A phenylalanine sits almost at the start of the target's chain, an aromatic ring in a helical stretch otherwise rich in alanine, leucine and arginine. The target is pyridoxamine 5'-phosphate oxidase from Streptomycetaceae, possibly just one domain of it, and the binder is a 122-residue nanobody. Every structure and every verdict on binding here comes from computation, not experiment.

Target sequence: MEFEGRAALALLGRVRYGRLALTRGALPYIAVARHVVTDDSVLIRTDRSWGVDGTVVAYQADDLEAGWAVQFLGTARAFHPSTAQQALFGTDRQNDTSREPGHVYVRLDPRVHHRNDLASAW

Starting nanobody: QVQLQESGGGLVQAGGSLRLSCAASGNTDSILFSGWYRQAPGKERELVAGIFEGVGTAYADSVKGRFTISRDNAKNTVYLQMNSLKPEDTAVYYCAVVSLGSGRSGRLKRYWGQGTQVTVSS

This is the structural model for those sequences.
Amino acid sequence: MEFEGRAALALLGRVRYGRLALTRGALPYIAVARHVVTDDSVLIRTDRSWGVDGTVVAYQADDLEAGWAVQFLGTARAFHPSTAQQALFGTDRQNDTSREPGHVYVRLDPRVHHRNDLASAW
Amino acid sequence: QVQLQESGGGLVQAGGSLRLSCAASGNTDSILFSGWYRQAPGKERELVAGIFEGVGTAYADSVKGRFTISRDNAKNTVYLQMNSLKPEDTAVYYCAVVSLGSGRSGRLKRYWGQGTQVTVSS
């Protein structure tokens, strides 16, 4: 992971939510997601119905008040989070449906393209 | 808004050790990256080692296994322990910090130390 990619991950860690861009049936979709940055990975929780496991996606988050946005591309790989990983998502702070069956957790291990360009647009 | 004070450079024989220190002061709450770069005469400045907040550490291939970066959060100080020094490590070493700026836009800003000379004699 090069400097720019790790700087983008550090920015991503300052916010809780982002958006997955994905393709289904040759059509573009955007899915809301919660994320956590740990080590050199992005852990993402989203709705199971999107079927993102094994697909190439883009993940974007931003903070418009701080003037940045970052984007990562990679293959989403489903996993079962450990108790420690679940704690990173912050059960008390998350939109936990208490039914968790509607969620899927994916890891994004990117061959990374990232953007930090909202500051320059201003 | 961030000031960096470097220390620890000097002259050492090949095989020796040095420890560089970089104390950060000012608005240090928004630091995303702290690290060390070096620049040898006639060469471009290159990343030696860095700590990315919430992500991890990175090392140049030429220093892996010999150099160790660490941070004392209570002192806002980053250290570079340099062991098994080689003449090729001779350079001016610069501490660098990247932080979110204050104010409305919160733009990323990079801060540099003054540089400290490391000279490794054969």
């Amino acid at each position: 992971m090069e400097f720019e990619g790790r700087a983008a991950l550090a920015l991503l860690g300052r916010v809780r939510y982002g958006r997955l861009a994905l393709t289904r049936g040759a059509l573009p979709y955007i899915a809301v997601a919660r994320h956590v940055v740990t080590d050199d990975s992005v852990l993402i929780r989203t709705d199971r119905s999107w079927g993102v496991d094994g697909t190439v996606v883009a993940y974007q988050a931003d903070d418009l008040e701080a003037g940045w946005a970052v984007q990562f591309l990679g293959t989403a790989r489903a996993f079962h989070p450990s108790t420690a990983q679940q704690a990173l998502f912050g059960t008390d702070r998350q939109n936990d449906t208490s039914r968790e069956p509607g969620h899927v957790y994916v890891r994004l291990d990117p061959r990374v393209h990232h953007r930090n360009d909202l500051a320059s647009a201003w | 808004q961030v000031q960096l004070q470097e220390s620890g450079g000097g002259l050492v024989q090949a095989g020796g050790s040095l420890r560089l220190s970089c104390a950060a002061s000012g608005n240090t709450d928004s630091i995303l990256f702290s690290g060390w770069y070096r620049q040898a005469p006639g060469k471009e400045r290159e990343l030696v080692a860095g700590i990315f907040e919430g992500v991890g550490t990175a090392y140049a291939d030429s220093v892996k296994g010999r150099f160790t970066i660490s941070r004392d959060n209570a002192k806002n100080t980053v250290y570079l322990q340099m062991n098994s020094l080689k003449p090729e490590d001779t350079a001016v070493y610069y501490c660098a910090v990247v932080s979110l700026g204050s104010g409305r836009s919160g733009r990323l800003k990079r801060y540099w130390g003054q540089g400290t000379q490391v000279t490794v004699s054969s």

Residues are numbered sequentially along each chain, not by an antibody scheme. Each variant is compared with the parent, the best design so far.

At the outset, the nanobody's CDR1 puts Phe33 against target Phe3, and Leu32 against target Ala10, Leu11 and Arg14. From CDR2, Phe52 and Val55 cover the target's helical surface between Phe3 and Ala10. CDR3 reaches target Leu11, Arg14, Gly67 and Ala119.

## Tyrosine at 110

R110Y is predicted to bind worse. In the parent, CDR3 Arg110 only grazes target Phe3. A tyrosine might in principle pair with that ring, but the variant cannot be placed reliably on the target. So faint an original contact does not explain the loss, and Arg110 stays.

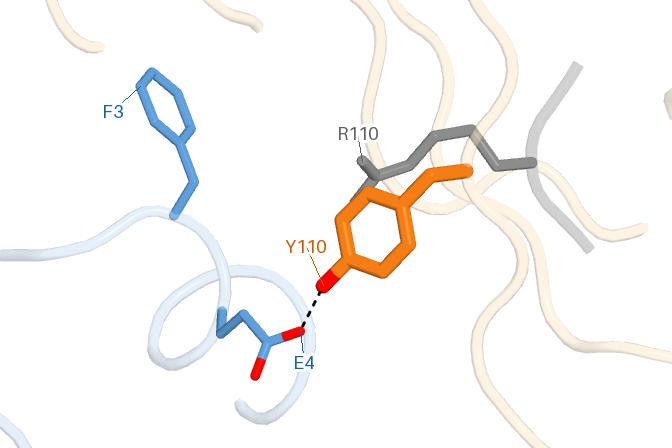
R110Y beside target Phe3 and Glu4, with the old side chain gray, the new one orange and target residues blue. Here and below, any dashes link polar atoms that lie close in one sampled model; the discussion ignores those that don't recur across predictions.

## Positions 29, 100, 106 and 110

For D29Y+L100F+G106Y+R110I, the predicted effect is negative. Binder Leu100 rests against target Arg14, while Asp29, Gly106 and Arg110 brush target Arg14, Ala66 and Phe3, respectively. The variant's binding position is uncertain. The added rings may crowd the interface, but no single change can be blamed, and the parent is kept.

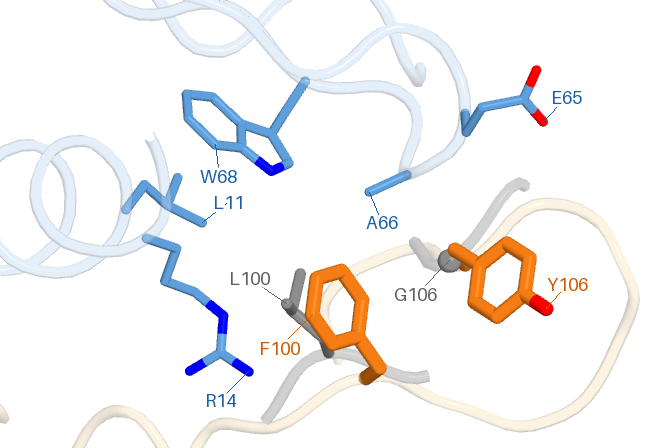
L100F and G106Y, overlaid on the parent's pose, with target Leu11, Arg14, Glu65, Ala66 and Trp68.

## Arginine at 33

F33R is predicted to bind worse and is dropped. CDR1 Phe33 meets target Phe3, one aromatic side chain against another. Arginine can stack on a ring, but its charge is costly to bury, which may be why no dependable arrangement emerges.

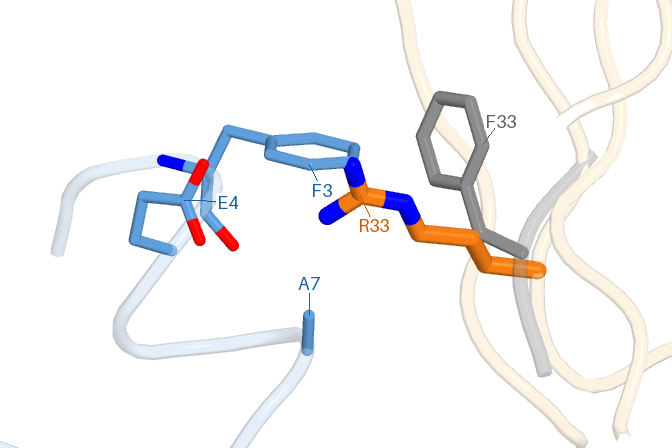
F33R, overlaid on the parent's pose, with target Phe3, Glu4 and Ala7.

## Positions 100 and 105 to 107

L100W+S105Y+G106Y+R107I has a negative predicted effect. In the parent's CDR3, Ser105 makes a backbone-to-backbone hydrogen bond with target Gly67, and Gly106 skims target Ala66. Binder Leu100 and Arg107 lie against target Arg14 and Ala119, respectively.

The variant has no well-defined position on the target. A loop that approaches backbone first may have little room for large rings, although the changes are not tested separately. None is kept.

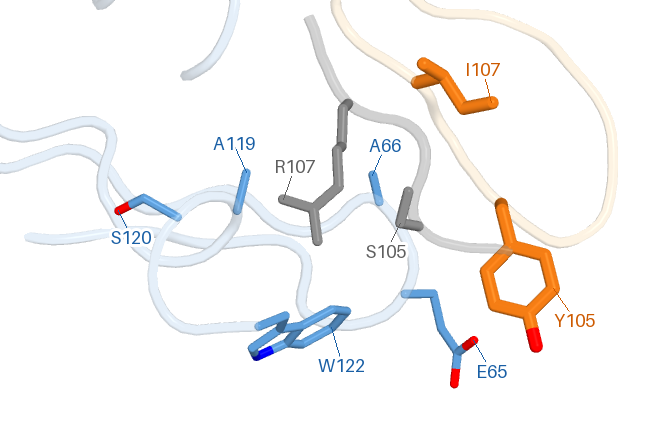
S105Y and R107I, overlaid on the parent's pose, with target Glu65, Ala66, Ala119, Ser120 and Trp122.

## Glycine at 30

S30G is predicted to bind about as well as the parent. CDR1 Ser30 has only a marginal contact with target Arg14, so removing its side chain plausibly costs little. The variant's placement is uncertain, however, and the parent is unchanged.

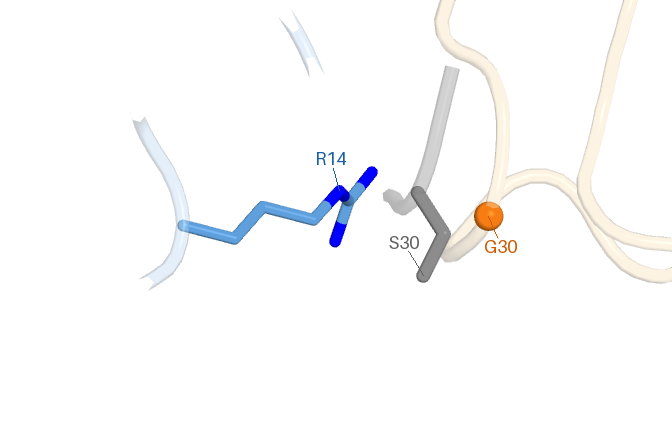
S30G beside target Arg14.

## Leucine at 33

With F33L, predicted binding is worse. Leucine keeps the nonpolar character of binder Phe33 but offers target Phe3 a smaller, branched surface in place of a flat ring. The complex is no longer modelled with confidence, suggesting that hydrophobicity alone is not enough here. The change is discarded.

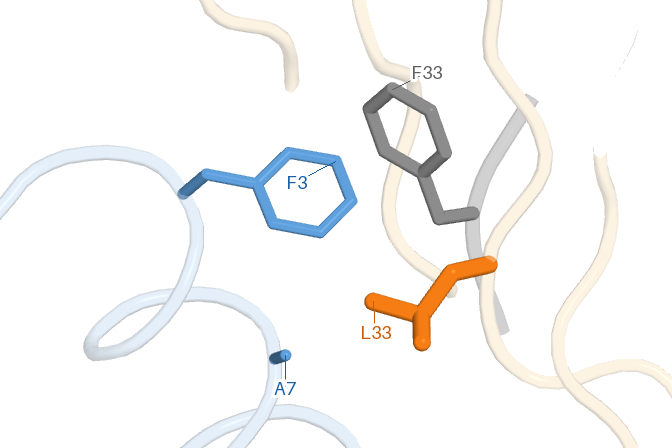
F33L beside target Phe3 and Ala7.

## Lysine at 33

F33K is predicted to bind worse than the parent. A flexible, charged chain replaces the ring that meets target Phe3, and the docking is again unreliable. Arginine, leucine and lysine all lack an aromatic ring, so the simplest inference is that this contact favors one. Binder Phe33 remains.

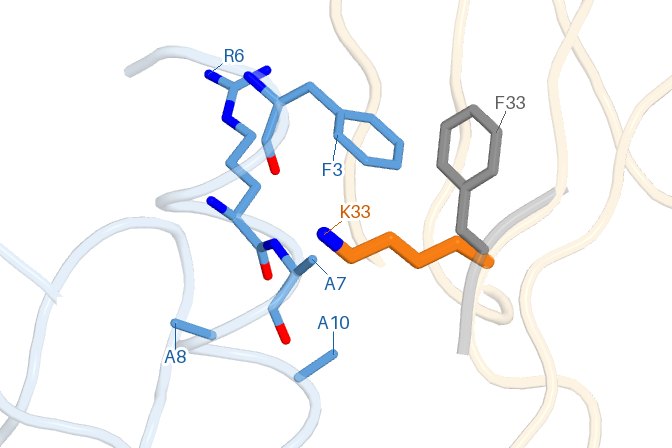
F33K, overlaid on the parent's pose, with target Phe3, Arg6, Ala7, Ala8 and Ala10.

## Glutamine at 58

A58Q is predicted to bind far better. CDR2 Ala58 hardly reaches target Arg6, whereas the longer glutamine forms a hydrogen bond with it. An amide suits this spot, since its oxygen can accept a hydrogen bond from arginine.

The rest of the interface shifts too. Binder Asp29 gains a backbone hydrogen bond to target Arg14, Val55 meets target Asp40, and Val98 meets target Phe3. Meanwhile, binder Leu32 and Leu100 lose their packing against Arg14. The gain may therefore reflect this reseating as well as the new bond. This variant becomes the parent.

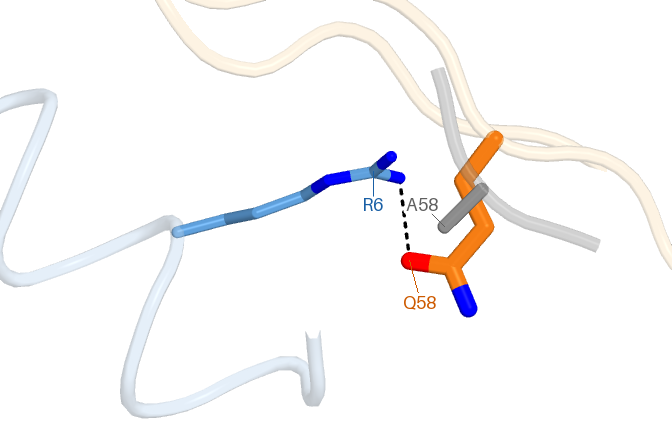
A58Q beside target Arg6.

## Methionine at 105

The predicted effect of S105M is negative. In the current parent, CDR3 Ser105 lightly touches target Ala66, Gly67, Asp117 and Ala119. Methionine settles against Ala119, but neighboring binder Arg104 loses its salt bridge with target Glu65. A small nonpolar contact seems a poor trade for that charge pair, and the change is not kept.

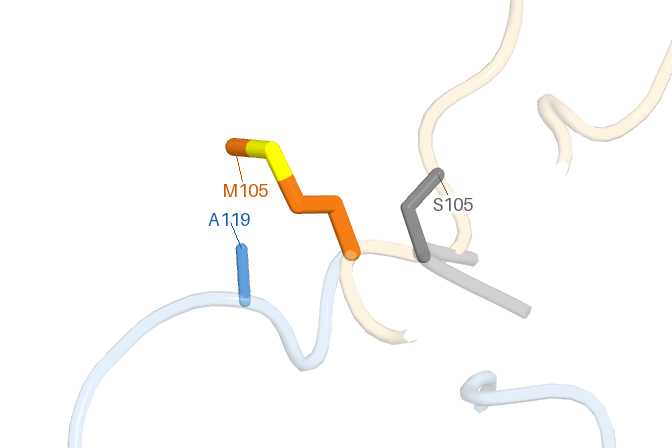
S105M beside target Ala119.

## Positions 32, 53, 54 and 98

L32F+E53M+G54I+V98L is predicted to bind far worse. Binder Leu32 sits on target Ala10 and Leu11, and Val98 on target Phe3. In CDR2, Glu53 grazes target Ala10, and Gly54 grazes target Val37 and Thr38.

No credible complex results. Added bulk at close contacts could be responsible, as could the loss of glycine's flexibility or glutamate's charge. These effects cannot be separated, and the parent stays.

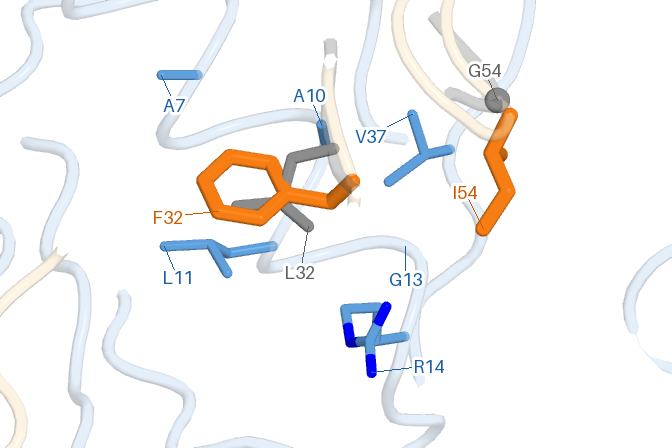
L32F and G54I with target Ala7, Ala10, Leu11, Gly13, Arg14 and Val37.

## Isoleucine at 32

L32I is predicted to bind better. CDR1 Leu32 contacts target Ala10 and Leu11, while isoleucine contacts Ala7, Ala10 and Arg14. Binder Ile31 also gains a backbone hydrogen bond to target Arg14.

Leucine and isoleucine are the same size, so this looks like a matter of shape. Branching closer to the backbone may fit the small alanines better and help position the loop. The change is carried forward alongside A58Q.

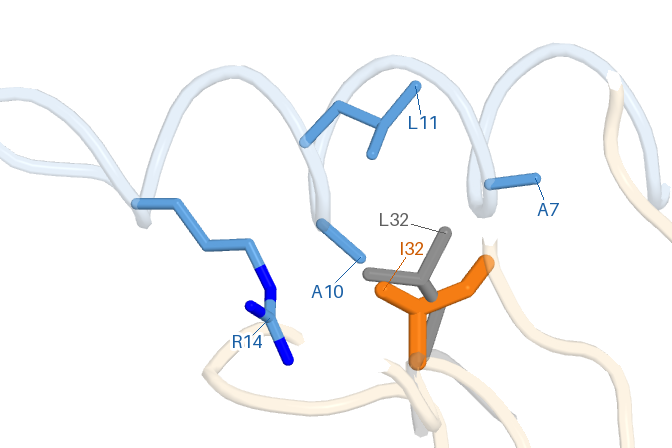
L32I with target Ala7, Ala10, Leu11 and Arg14.

## Lysine at 100

For L100K, the predicted effect is strongly negative. CDR3 Leu100 now nestles against target Leu11 and Trp68, a hydrophobic surface. Lysine would bring a charge into that setting, a likely reason the variant finds no convincing position. The earlier variants with aromatic rings here also fared worse, though they carried other changes. Leu100 is retained.

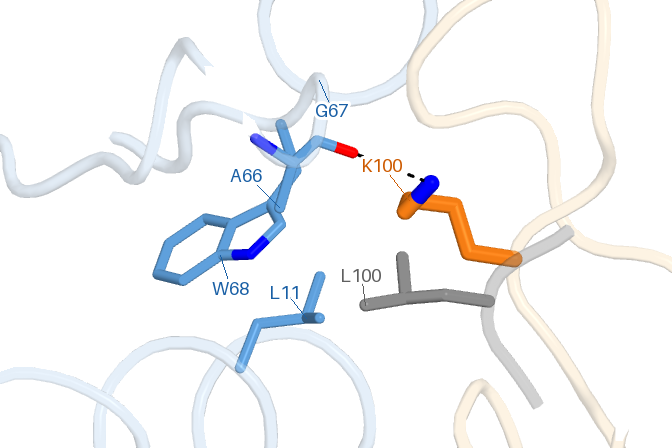
L100K with target Leu11, Ala66, Gly67 and Trp68.

## Positions 29, 30, 54 and 105

D29S+S30G+G54A+S105D is predicted to bind better. Binder Ser29 keeps the backbone hydrogen bond that Asp29 made to target Arg14, and Gly30 brushes Arg14 as serine did. Binder Ala54 extends glycine's light contact with target Val37 and Thr38 to Gly13 and Asp39. Binder Asp105 touches only target Ala66, and only faintly. Elsewhere, binder Leu108 gains packing against target Leu11.

These modest shifts do not single out a cause, and S30G alone was neutral in an earlier parent. All four changes pass into the new parent.

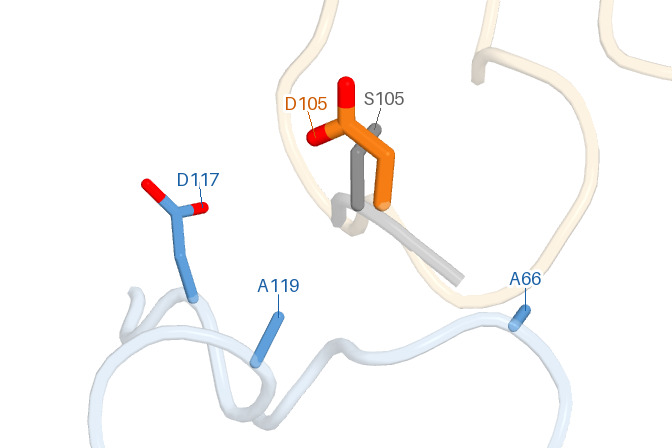
S105D with target Ala66, Asp117 and Ala119.

## Glutamate at 52

F52E is predicted to bind far worse and is set aside. CDR2 Phe52 spans target Phe3, Arg6 and Ala7. Glutamate might pair with the arginine, but it cannot replace the ring's broad nonpolar surface. The variant's placement is unresolved, consistent with this patch needing cover more than an opposite charge.

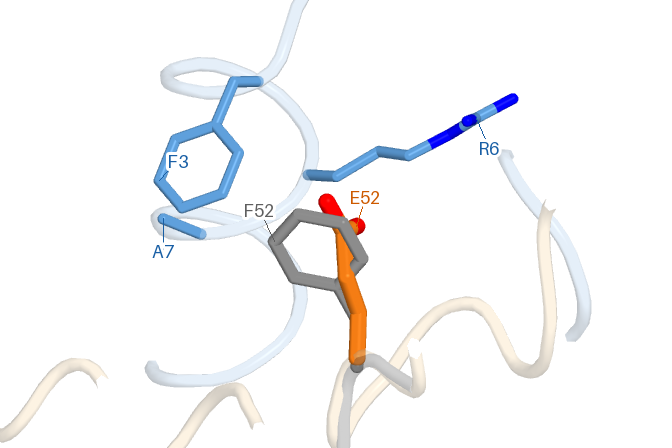
F52E, overlaid on the parent's pose, with target Phe3, Arg6 and Ala7.

## Asparagine at 54

A54N leaves predicted binding essentially unchanged. CDR2 Ala54 skims target Gly13, Val37, Thr38 and Asp39. Asparagine presses against Gly13 and hydrogen-bonds to the backbone of target Ala10 and Gly13. These bonds may only repay the cost of stripping water from the amide, so new contacts need not mean a net gain. The parent keeps alanine.

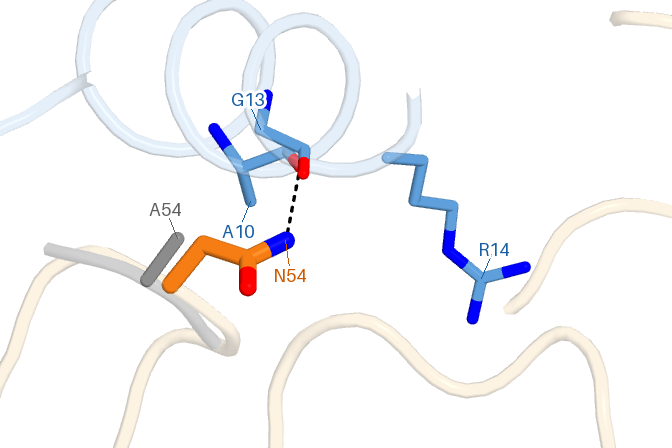
A54N with target Ala10, Gly13 and Arg14.

## Positions 32, 98, 106 and 107

The predicted effect of I32R+V98F+G106S+R107H is large and negative. Binder Ile32 lies on target Ala7, Ala10 and Arg14, and Val98 on target Phe3. Binder Gly106 makes a backbone hydrogen bond to target Arg115, and Arg107 forms a salt bridge with target Asp117.

The variant cannot be positioned with confidence. Arginine at 32 would put like charges close together, and a mostly neutral histidine at 107 would poorly replace the salt bridge. Either could contribute, as could the other changes, and none is adopted.

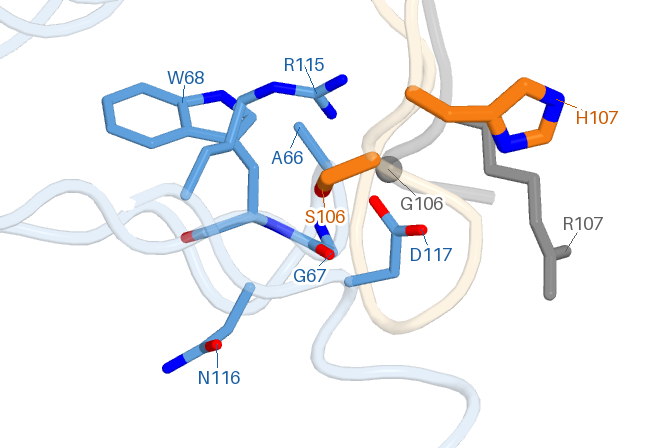
G106S and R107H, overlaid on the parent's pose, with target Ala66, Gly67, Trp68, Arg115, Asn116 and Asp117.

## What the target wants

The best design carries D29S+S30G+L32I+G54A+A58Q+S105D. It is predicted to bind far better than the starting nanobody, and its interface is modelled with confidence.

Final nanobody: QVQLQESGGGLVQAGGSLRLSCAASGNTSGIIFSGWYRQAPGKERELVAGIFEAVGTQYADSVKGRFTISRDNAKNTVYLQMNSLKPEDTAVYYCAVVSLGSGRDGRLKRYWGQGTQVTVSS

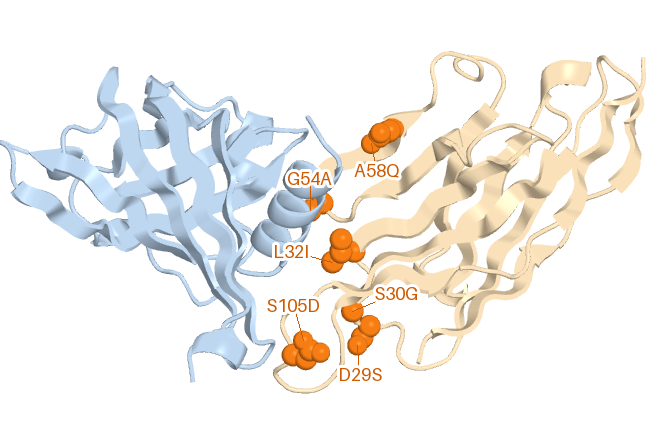
The whole final complex, with the target pale blue, the binder pale orange and side chains that differ from the start as orange spheres.

The predictions favor nonpolar cover for the target's helical surface. Binder Phe33 and Phe52 supply rings around target Phe3, joined by Val98. Binder Ile32 and Val55 fit around target Ala10, while Leu100 sits against target Leu11 and Trp68, with Leu108 also on Leu11.

Polar contacts frame this core. The best-supported is the hydrogen bond from binder Gln58 to target Arg6, introduced by the single change with the largest predicted gain. Target Arg14 engages the backbone of binder Ser29 and Ile31 and forms a salt bridge with binder Glu53. In CDR3, Arg104 and Arg107 pair with target Glu65 and Asp117, and the Gly106 backbone bonds to target Arg115. Most of these are not tested individually.

The predictions argue against charges at binder positions 33, 52 and 100, leucine at 33, methionine at 105, tyrosine at 110, and adding several bulky side chains at once. Position 54 accepts either alanine or asparagine. Overall, they favor keeping the aromatic core, matching aliphatic shape to the helix, and giving the target's charged side chains polar partners.